# Single substitutions in a minibinder against a Paenibacillus AsnC family regulator

Target, an AsnC family transcriptional regulator from Paenibacillus: MLDSIDSHILRRLAQNSRISYTDLAKEVGLSGVAVKERIDRLVNQGIIEQFSIVISAEKLGKKISAYLELEVEPAHLNEIIEALKQNDKVAVLYEMTGPCILHIHILVESIEEMEQFMNESIYSLRGIVRAETQILMKRHKNQDGLNI

Starting design, a 78-residue minibinder: GERVVSEEEMERFVEENPGAKRLRNVLDAGSAKVIVQLVDSDDALVVHFSASLDDPEAAASMLRFALSLIRKWEEANQ

Modelled complex:
């Protein structure tokens, strides 16, 4: 059960996940250790599912990004994770709290590179059951990372 | 704004791209959809689609169609 301190911590992390435990502690009247223990519990309980970042594709010279959610067969999960970890176009890889769901963020310079990646690195893998794909060109006003 | 691909755009894509018949069959069955979304009024194109990988060639055709929408958007300087 969330108390008011847990709710405050969640809101502050949603605004800035880099806020220090010391600053949070001052806000809620606890020690830094007590704040860390609360955050660890929220992660362990699955209330905090993941931390993520927003990356400027433009400043990396990458014009195209994609977010993928992959449903994978359990027997192939480790193979798929290892293959994706080795891929330099995969900027983010997370296993979601549901079993065998992977979240991937892809950054590439061109449409041709995106097509090649998807065909050679995703659609060719054994054990991917379904892919939910969002492809974005030229992001402008996005504050990704709010996951409440 | 959200923009759904018109029947005429789909027919043209199928005619111009060998193998796109699999994409058309998927869309007709209602198992996948290509949705063109603008994230901000002027600043981004988002193409969203879902594919079952029991037919990877259909997924590849859908990807190719989605990327063609991005190319058209980029060419139109929108």
């Amino acid at each position: 059960m969330l108390d008011s301190i847990d709710s405050h911590i969640l809101r502050r992390l949603a605004q800035n996940s880099r806020i220090s435990y010391t600053d949070l502690a001052k806000e809620v009247g606890l020690s830094g250790v007590a704040v860390k223990e609360r955050i660890d519990r929220l992660v362990n309980q699955g209330i905090i599912e993941q931390f993520s970042i927003v990356i400027s594709a433009e400043k990396l010279g990458k014009k195209i990004s994609a977010y993928l959610e992959l449903e994978v067969e359990p027997a192939h999960l480790n193979e798929i994770i290892e293959a994706l970890k080795q891929n330099d176009k995969v900027a983010v890889l997370y296993e979601m709290t549901g079993p065998c769901i992977l979240h991937i963020h892809i950054l590439v310079e061109s449409i041709e590179e995106m097509e090649q990646f998807m065909n050679e690195s995703i659609y060719s893998l054994r054990g991917i059951v379904r892919a939910e794909t969002q492809i974005l060109m030229k992001r402008h006003k996005n504050q990704d990372g709010l996951n409440i | 704004g959200e923009r759904v691909v018109s029947e005429e755009e789909m027919e043209r894509f199928v005619e111009e791209n060998p193998g796109a018949k699999r994409l058309r069959n998927v869309l007709d069955a209602g198992s996948a959809k290509v949705i063109v979304q603008l994230v901000d009024s002027d600043d981004a194109l988002v193409v969203h689609f879902s594919a079952s990988l029991d037919d990877p060639e259909a997924a590849a055709s859908m990807l190719r169609f989605a990327l063609s929408l991005i190319r058209k958007w980029e060419e139109a300087n929108q």

The site comprised a target strand running from V129 to K138, the adjoining loops, nearby K63, and a helical surface from I111 to Y123. The binder's second strand paired with the target strand through backbone hydrogen bonds, while its third helix lay against the helical surface. All structures were computational predictions, and all effects were judged from the modelled interface rather than measured. Each step made one substitution in the working design, the best obtained up to that point.

## 1. L67W

L67W enlarged a leucine in the binder's third helix that rested against target I111 and E115. The predicted interaction with the target suffered greatly. No reliable binding arrangement emerged, possibly because the indole was too bulky to fit between the helices.

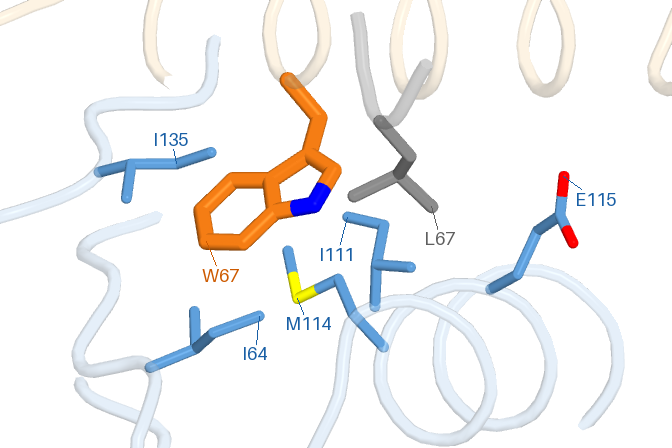
L67W near target I111, M114, E115 and I135, with the old side chain gray, the new one orange and target residues blue. Dashes in these pictures mark polar contacts in a single prediction; only those that persist from model to model count as bonds in the text.

## 2. L45V

L45V shortened a binder strand residue whose backbone hydrogen-bonded to target M137. The substitution likely disfavored complex formation, and the binder's placement became uncertain. Valine retains the same backbone groups, so that contact did not explain the decline.

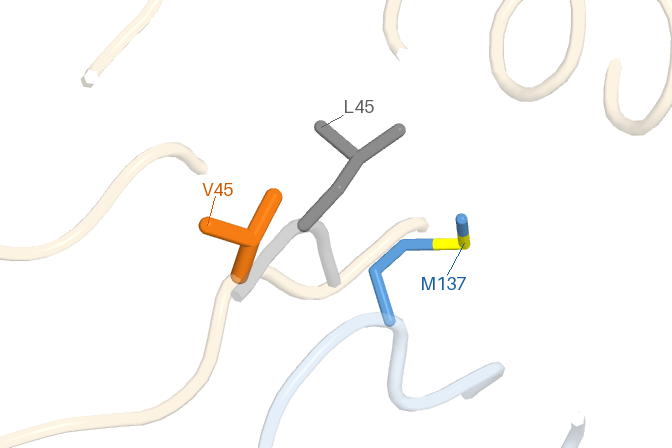
L45V beside target M137.

## 3. L67H

L67H put a polar ring in place of the leucine touching target I111 and E115. In this model, the binder appeared much worse at binding, with no dependable docking geometry. Together with L67W, this suggested that the position suited an aliphatic side chain better than a rigid ring.

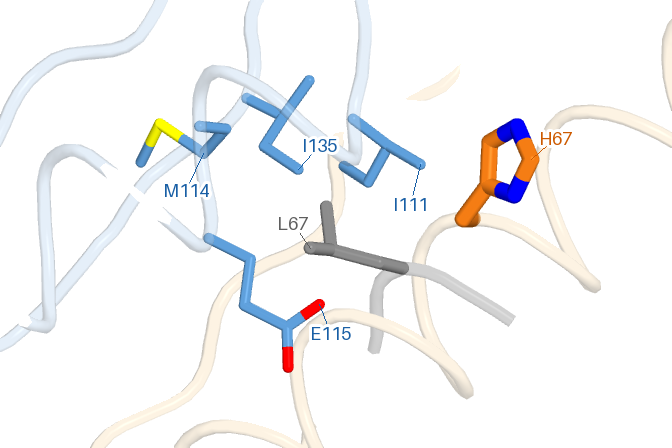
L67H among target I111, M114, E115 and I135.

## 4. H48P

H48P replaced a binder strand histidine that hydrogen-bonded to target E132 and contacted both E132 and Q134. The modelled interaction deteriorated sharply, and the complex could not be predicted reliably. Proline could not supply the side-chain hydrogen bond and probably also distorted the pairing strand.

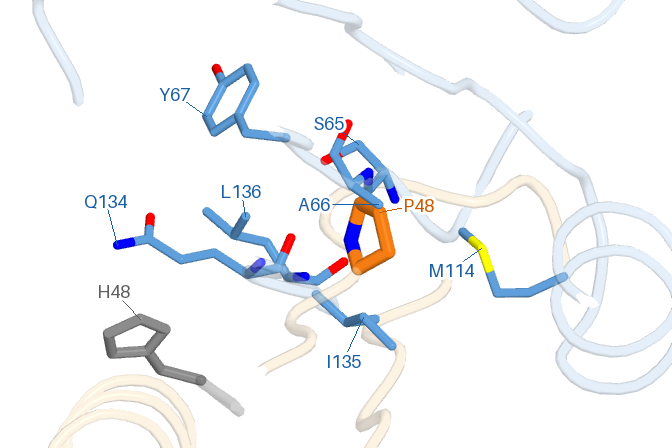
H48P, superposed on the earlier design's pose, near target Q134, I135 and L136.

## 5. H48L

H48L exchanged the same histidine, the partner of target E132 and Q134, for a hydrophobic residue. It likely disfavored complex formation strongly, leaving the binding mode unresolved. Since leucine is compatible with strands, the two substitutions together pointed to a need for histidine's polar contact.

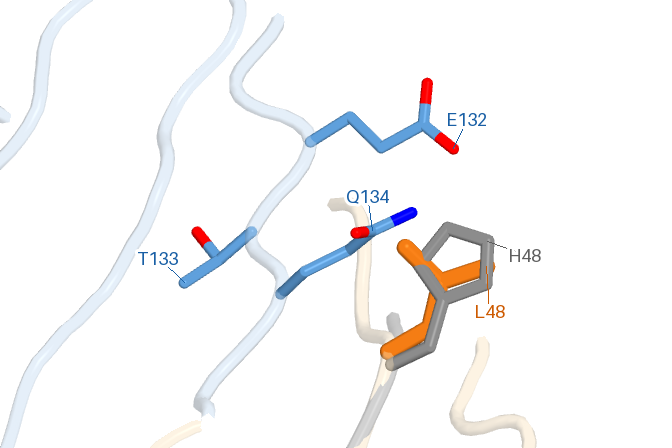
H48L opposite target E132, T133 and Q134.

## 6. I70Y

I70Y altered a binder helix residue nestled against target I111, I135 and M137. The variant was modelled as a poorer binder, and its position on the target was unclear. Tyrosine's larger ring and hydroxyl may have fitted poorly in this hydrophobic cluster.

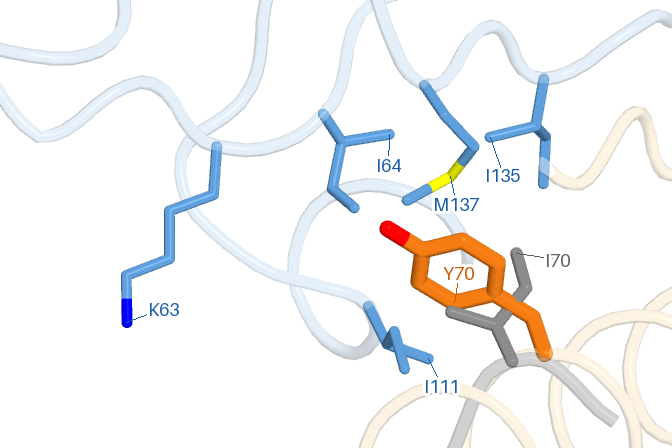
I70Y among target K63, I111, I135 and M137.

## 7. V46L

V46L lengthened a binder strand valine that touched target L136. The predicted interaction suffered. The leucine contacted target Q134 instead, while binder F49 lost its contact with target I135 and binder E74 its salt bridge to target K63. These distant losses suggested a shift in how the binder sat.

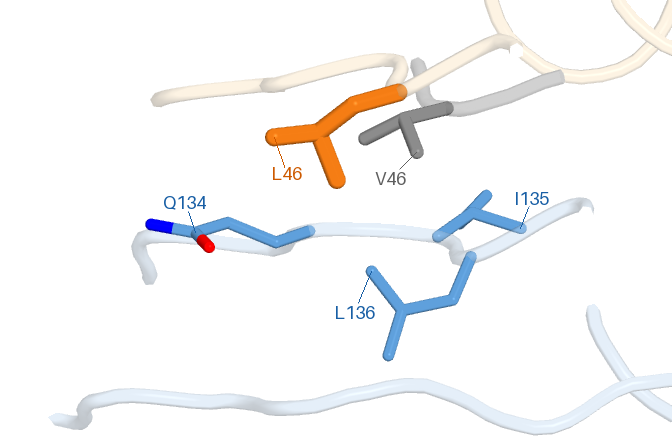
V46L alongside target Q134, I135 and L136.

## 8. L53D

L53D introduced a charge at a binder loop leucine that contacted target Y123, I128, R130 and A131 and formed a backbone hydrogen bond with V129. Complex formation was likely much less favorable, and no trustworthy pose was obtained. Despite the nearby arginine, aspartate probably could not replace the leucine's nonpolar packing.

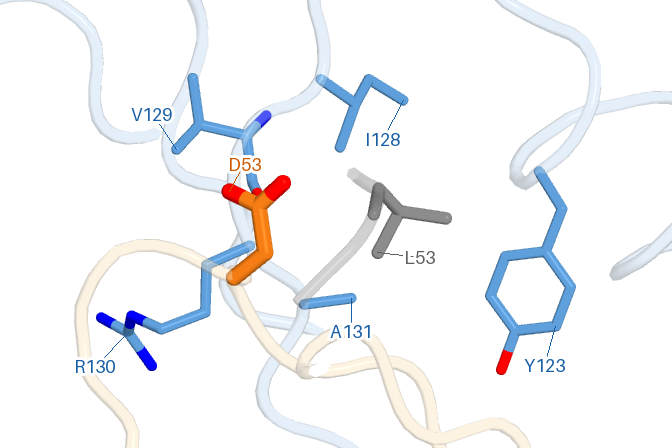
L53D, superposed on the earlier design's pose, near target Y123 and I128 to A131.

## 9. R71E

R71E reversed the charge of a binder helix residue that lay against target I111 and formed a salt bridge with E112. In this model, binding appeared far weaker, with no well-defined complex. The substitution presumably turned attraction to target E112 into repulsion.

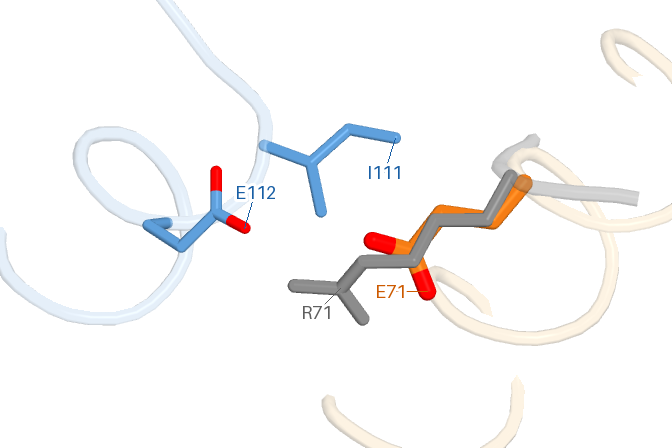
R71E facing target I111 and E112.

## 10. A51E

A51E extended a binder strand alanine whose only contact was a backbone hydrogen bond with target A131. The predicted interaction benefited, and the variant became the working design. The glutamate kept that bond while touching and hydrogen-bonding to target Y123, which also gained a contact with binder A60. The longer side chain apparently reached a polar partner inaccessible to alanine.

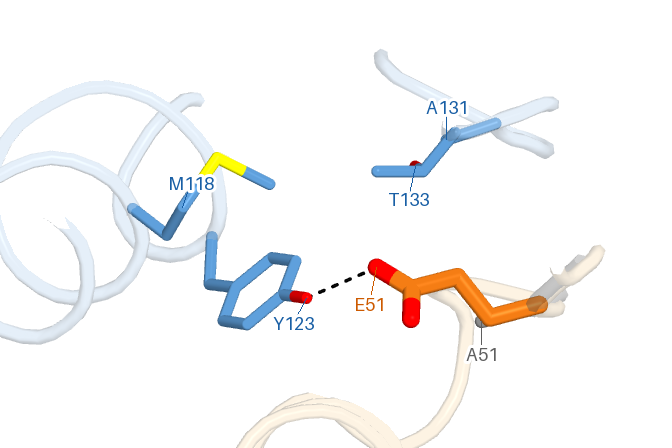
A51E near target M118, Y123, A131 and T133.

## 11. V47W

V47W enlarged a binder strand residue paired through its backbone with target I135. It likely disfavored complex formation severely, as the binder could no longer be placed with confidence. The indole may have crowded the junction of the paired strands.

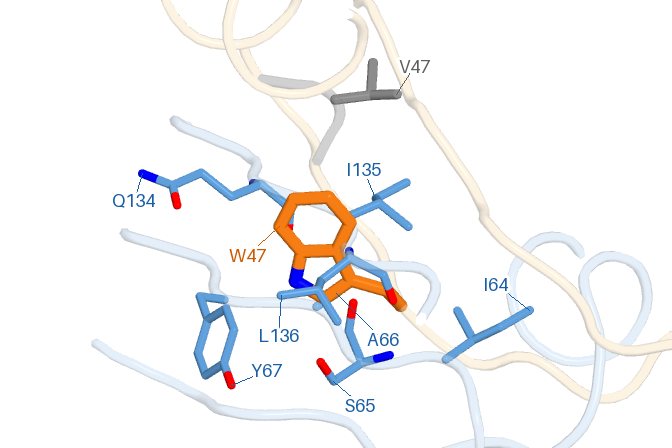
V47W, superposed on the earlier design's pose, near target I64 to Y67 and Q134 to L136.

## 12. L53Y

L53Y placed an aromatic ring at the binder loop leucine, which now touched target Y123 and I128 and retained its backbone bond to V129. The variant was predicted to bind much less well, and its orientation was uncertain. Considered with L53D, this suggested that both leucine's shape and its hydrophobicity mattered.

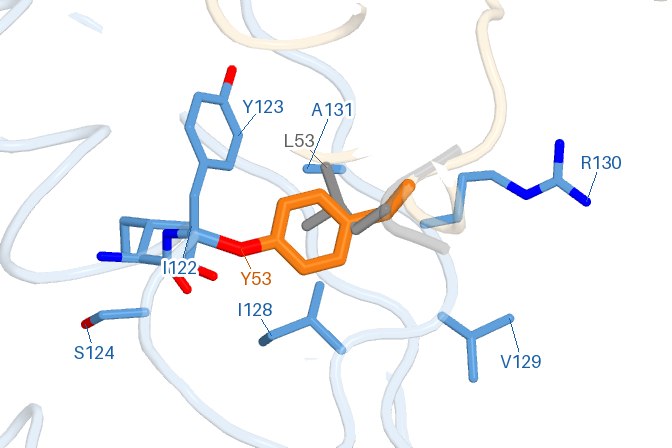
L53Y near target Y123, I128, V129 and R130.

## 13. F49S

F49S removed a binder strand ring that rested on target T133 and I135, at a residue also backbone-bonded to T133. The modelled interaction suffered heavily, and no convincing complex resulted. Serine was probably too small to fill the space the ring had occupied.

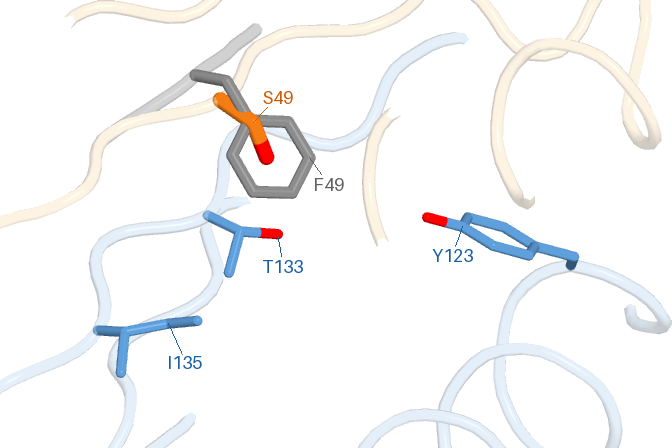
F49S near target Y123, T133 and I135.

## 14. L38P

L38P changed a residue in the binder's first strand that made no persistent contact with the target. It likely favored complex formation strongly, and it joined A51E in the working design. The proline also stayed clear of the target, but binder A44 now touched target K138, and binder E51 gained a contact with target A131 and a hydrogen bond to T133. The effect was presumably indirect, perhaps through a change in backbone shape that repositioned the pairing strand.

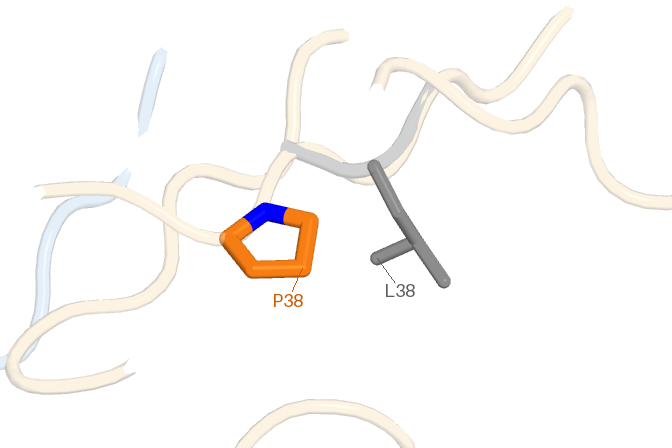
L38P, with the previous binder superposed on the new pose and no target residue close enough to be drawn.

## 15. S50D

S50D added a negative charge at a binder strand serine that hydrogen-bonded to target E132. In this model, the binder appeared far worse at binding. The aspartate formed a salt bridge with target R130 but pressed against the like-charged E132. Binder L67 gained a contact with target M114, whereas binder E51 lost its packing against target A131 and its hydrogen bond to T133. Repulsion and lost hydrogen bonds probably outweighed the new salt bridge.

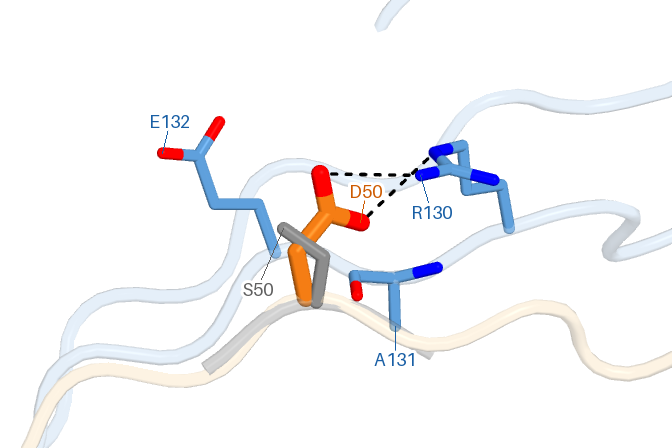
S50D opposite target R130, A131 and E132.

## 16. F49Y

F49Y added a hydroxyl to the binder ring lying on target T133 and I135. The predicted interaction was essentially unaffected, and F49 was retained. Tyrosine kept the backbone bond and packing with target T133 but no longer touched I135. Binder A59 gained a backbone hydrogen bond to target Y123 and binder L67 a contact with M114, while binder E51 lost the same two contacts as in step 15. Gains and losses apparently balanced, and the contrast with F49S suggested that the ring was the important feature.

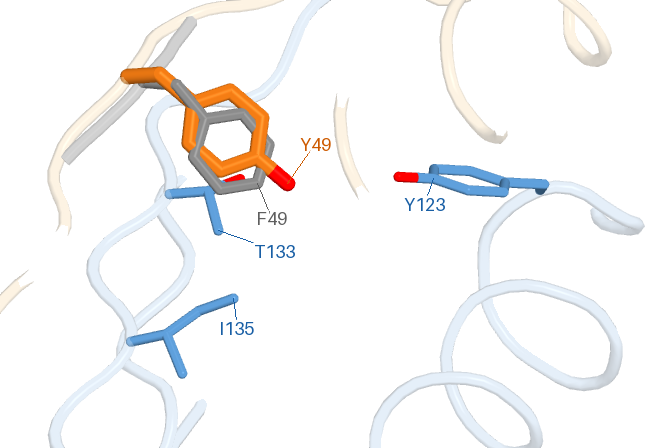
F49Y near target Y123, T133 and I135.

## 17. E74M

E74M neutralized a binder helix glutamate that formed a salt bridge with target K63 and touched M137. It likely left complex formation about as favorable as before and was not carried forward. Methionine kept only the M137 contact, so the salt bridge was either dispensable or offset by nonpolar packing.

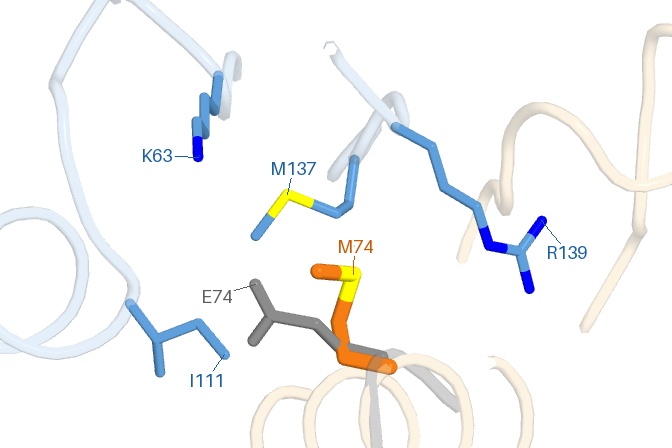
E74M near target K63, I111, M137 and R139.

## 18. E51W

E51W replaced the binder glutamate that hydrogen-bonded to target Y123 and T133, touched Y123 and A131, and paired with the A131 backbone. The variant was modelled as a far poorer binder, without a reliable pose. The earlier gain over alanine therefore seemed to reflect a flexible hydrogen-bond acceptor rather than added bulk.

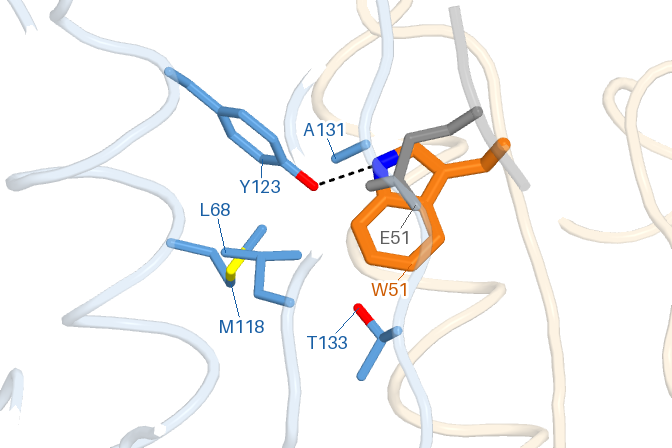
E51W among target L68, M118, Y123, A131 and T133.

## 19. D43Q

D43Q removed the charge from a binder strand residue that formed a backbone hydrogen bond with target R139 and a salt bridge with K141. The predicted interaction was little changed, and D43 was kept. Glutamine preserved the backbone bond, although the salt bridge and the packing of binder E51 against target A131 were lost. This peripheral charge pair probably contributed little.

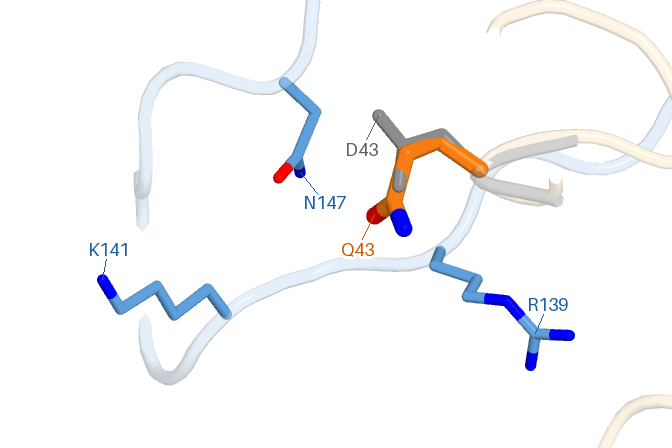
D43Q near target R139, K141 and N147.

## Final design and requirements of the site

The best design carried L38P and A51E. Its interface was modelled with confidence, and it was predicted to bind far better than the starting design.

Final sequence: GERVVSEEEMERFVEENPGAKRLRNVLDAGSAKVIVQPVDSDDALVVHFSESLDDPEAAASMLRFALSLIRKWEEANQ

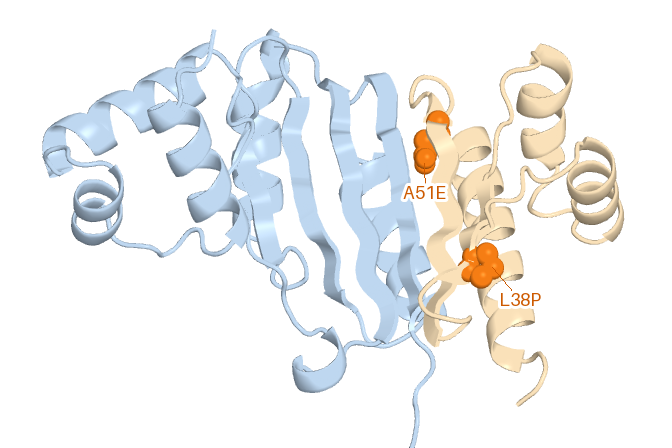
The final complex, with the target pale blue, the binder pale orange and the substituted side chains shown as orange spheres.

The predictions favored a binder that paired its backbone along the target from V129 to R139. On this strand, they preferred leucine at binder position 45, compact valines at 46 and 47, and an aromatic ring at 49. Histidine at 48 and serine at 50 supplied hydrogen bonds to target E132, and glutamate at 51 reached target Y123 and T133. Proline was favored at 38, away from the interface, but not at 48 within the pairing strand.

Beyond the strand, the predictions favored aliphatic side chains at binder positions 53, 67 and 70, covering target Y123, I128, I111, I135 and M137, and a positive charge at 71 opposite target E112. The salt bridges at binder positions 43 and 74 each appeared replaceable. The main features to avoid were bulky or polar rings at 47, 51, 53, 67 and 70, small polar residues at 49 and 53, and acidic side chains facing target E112 or E132.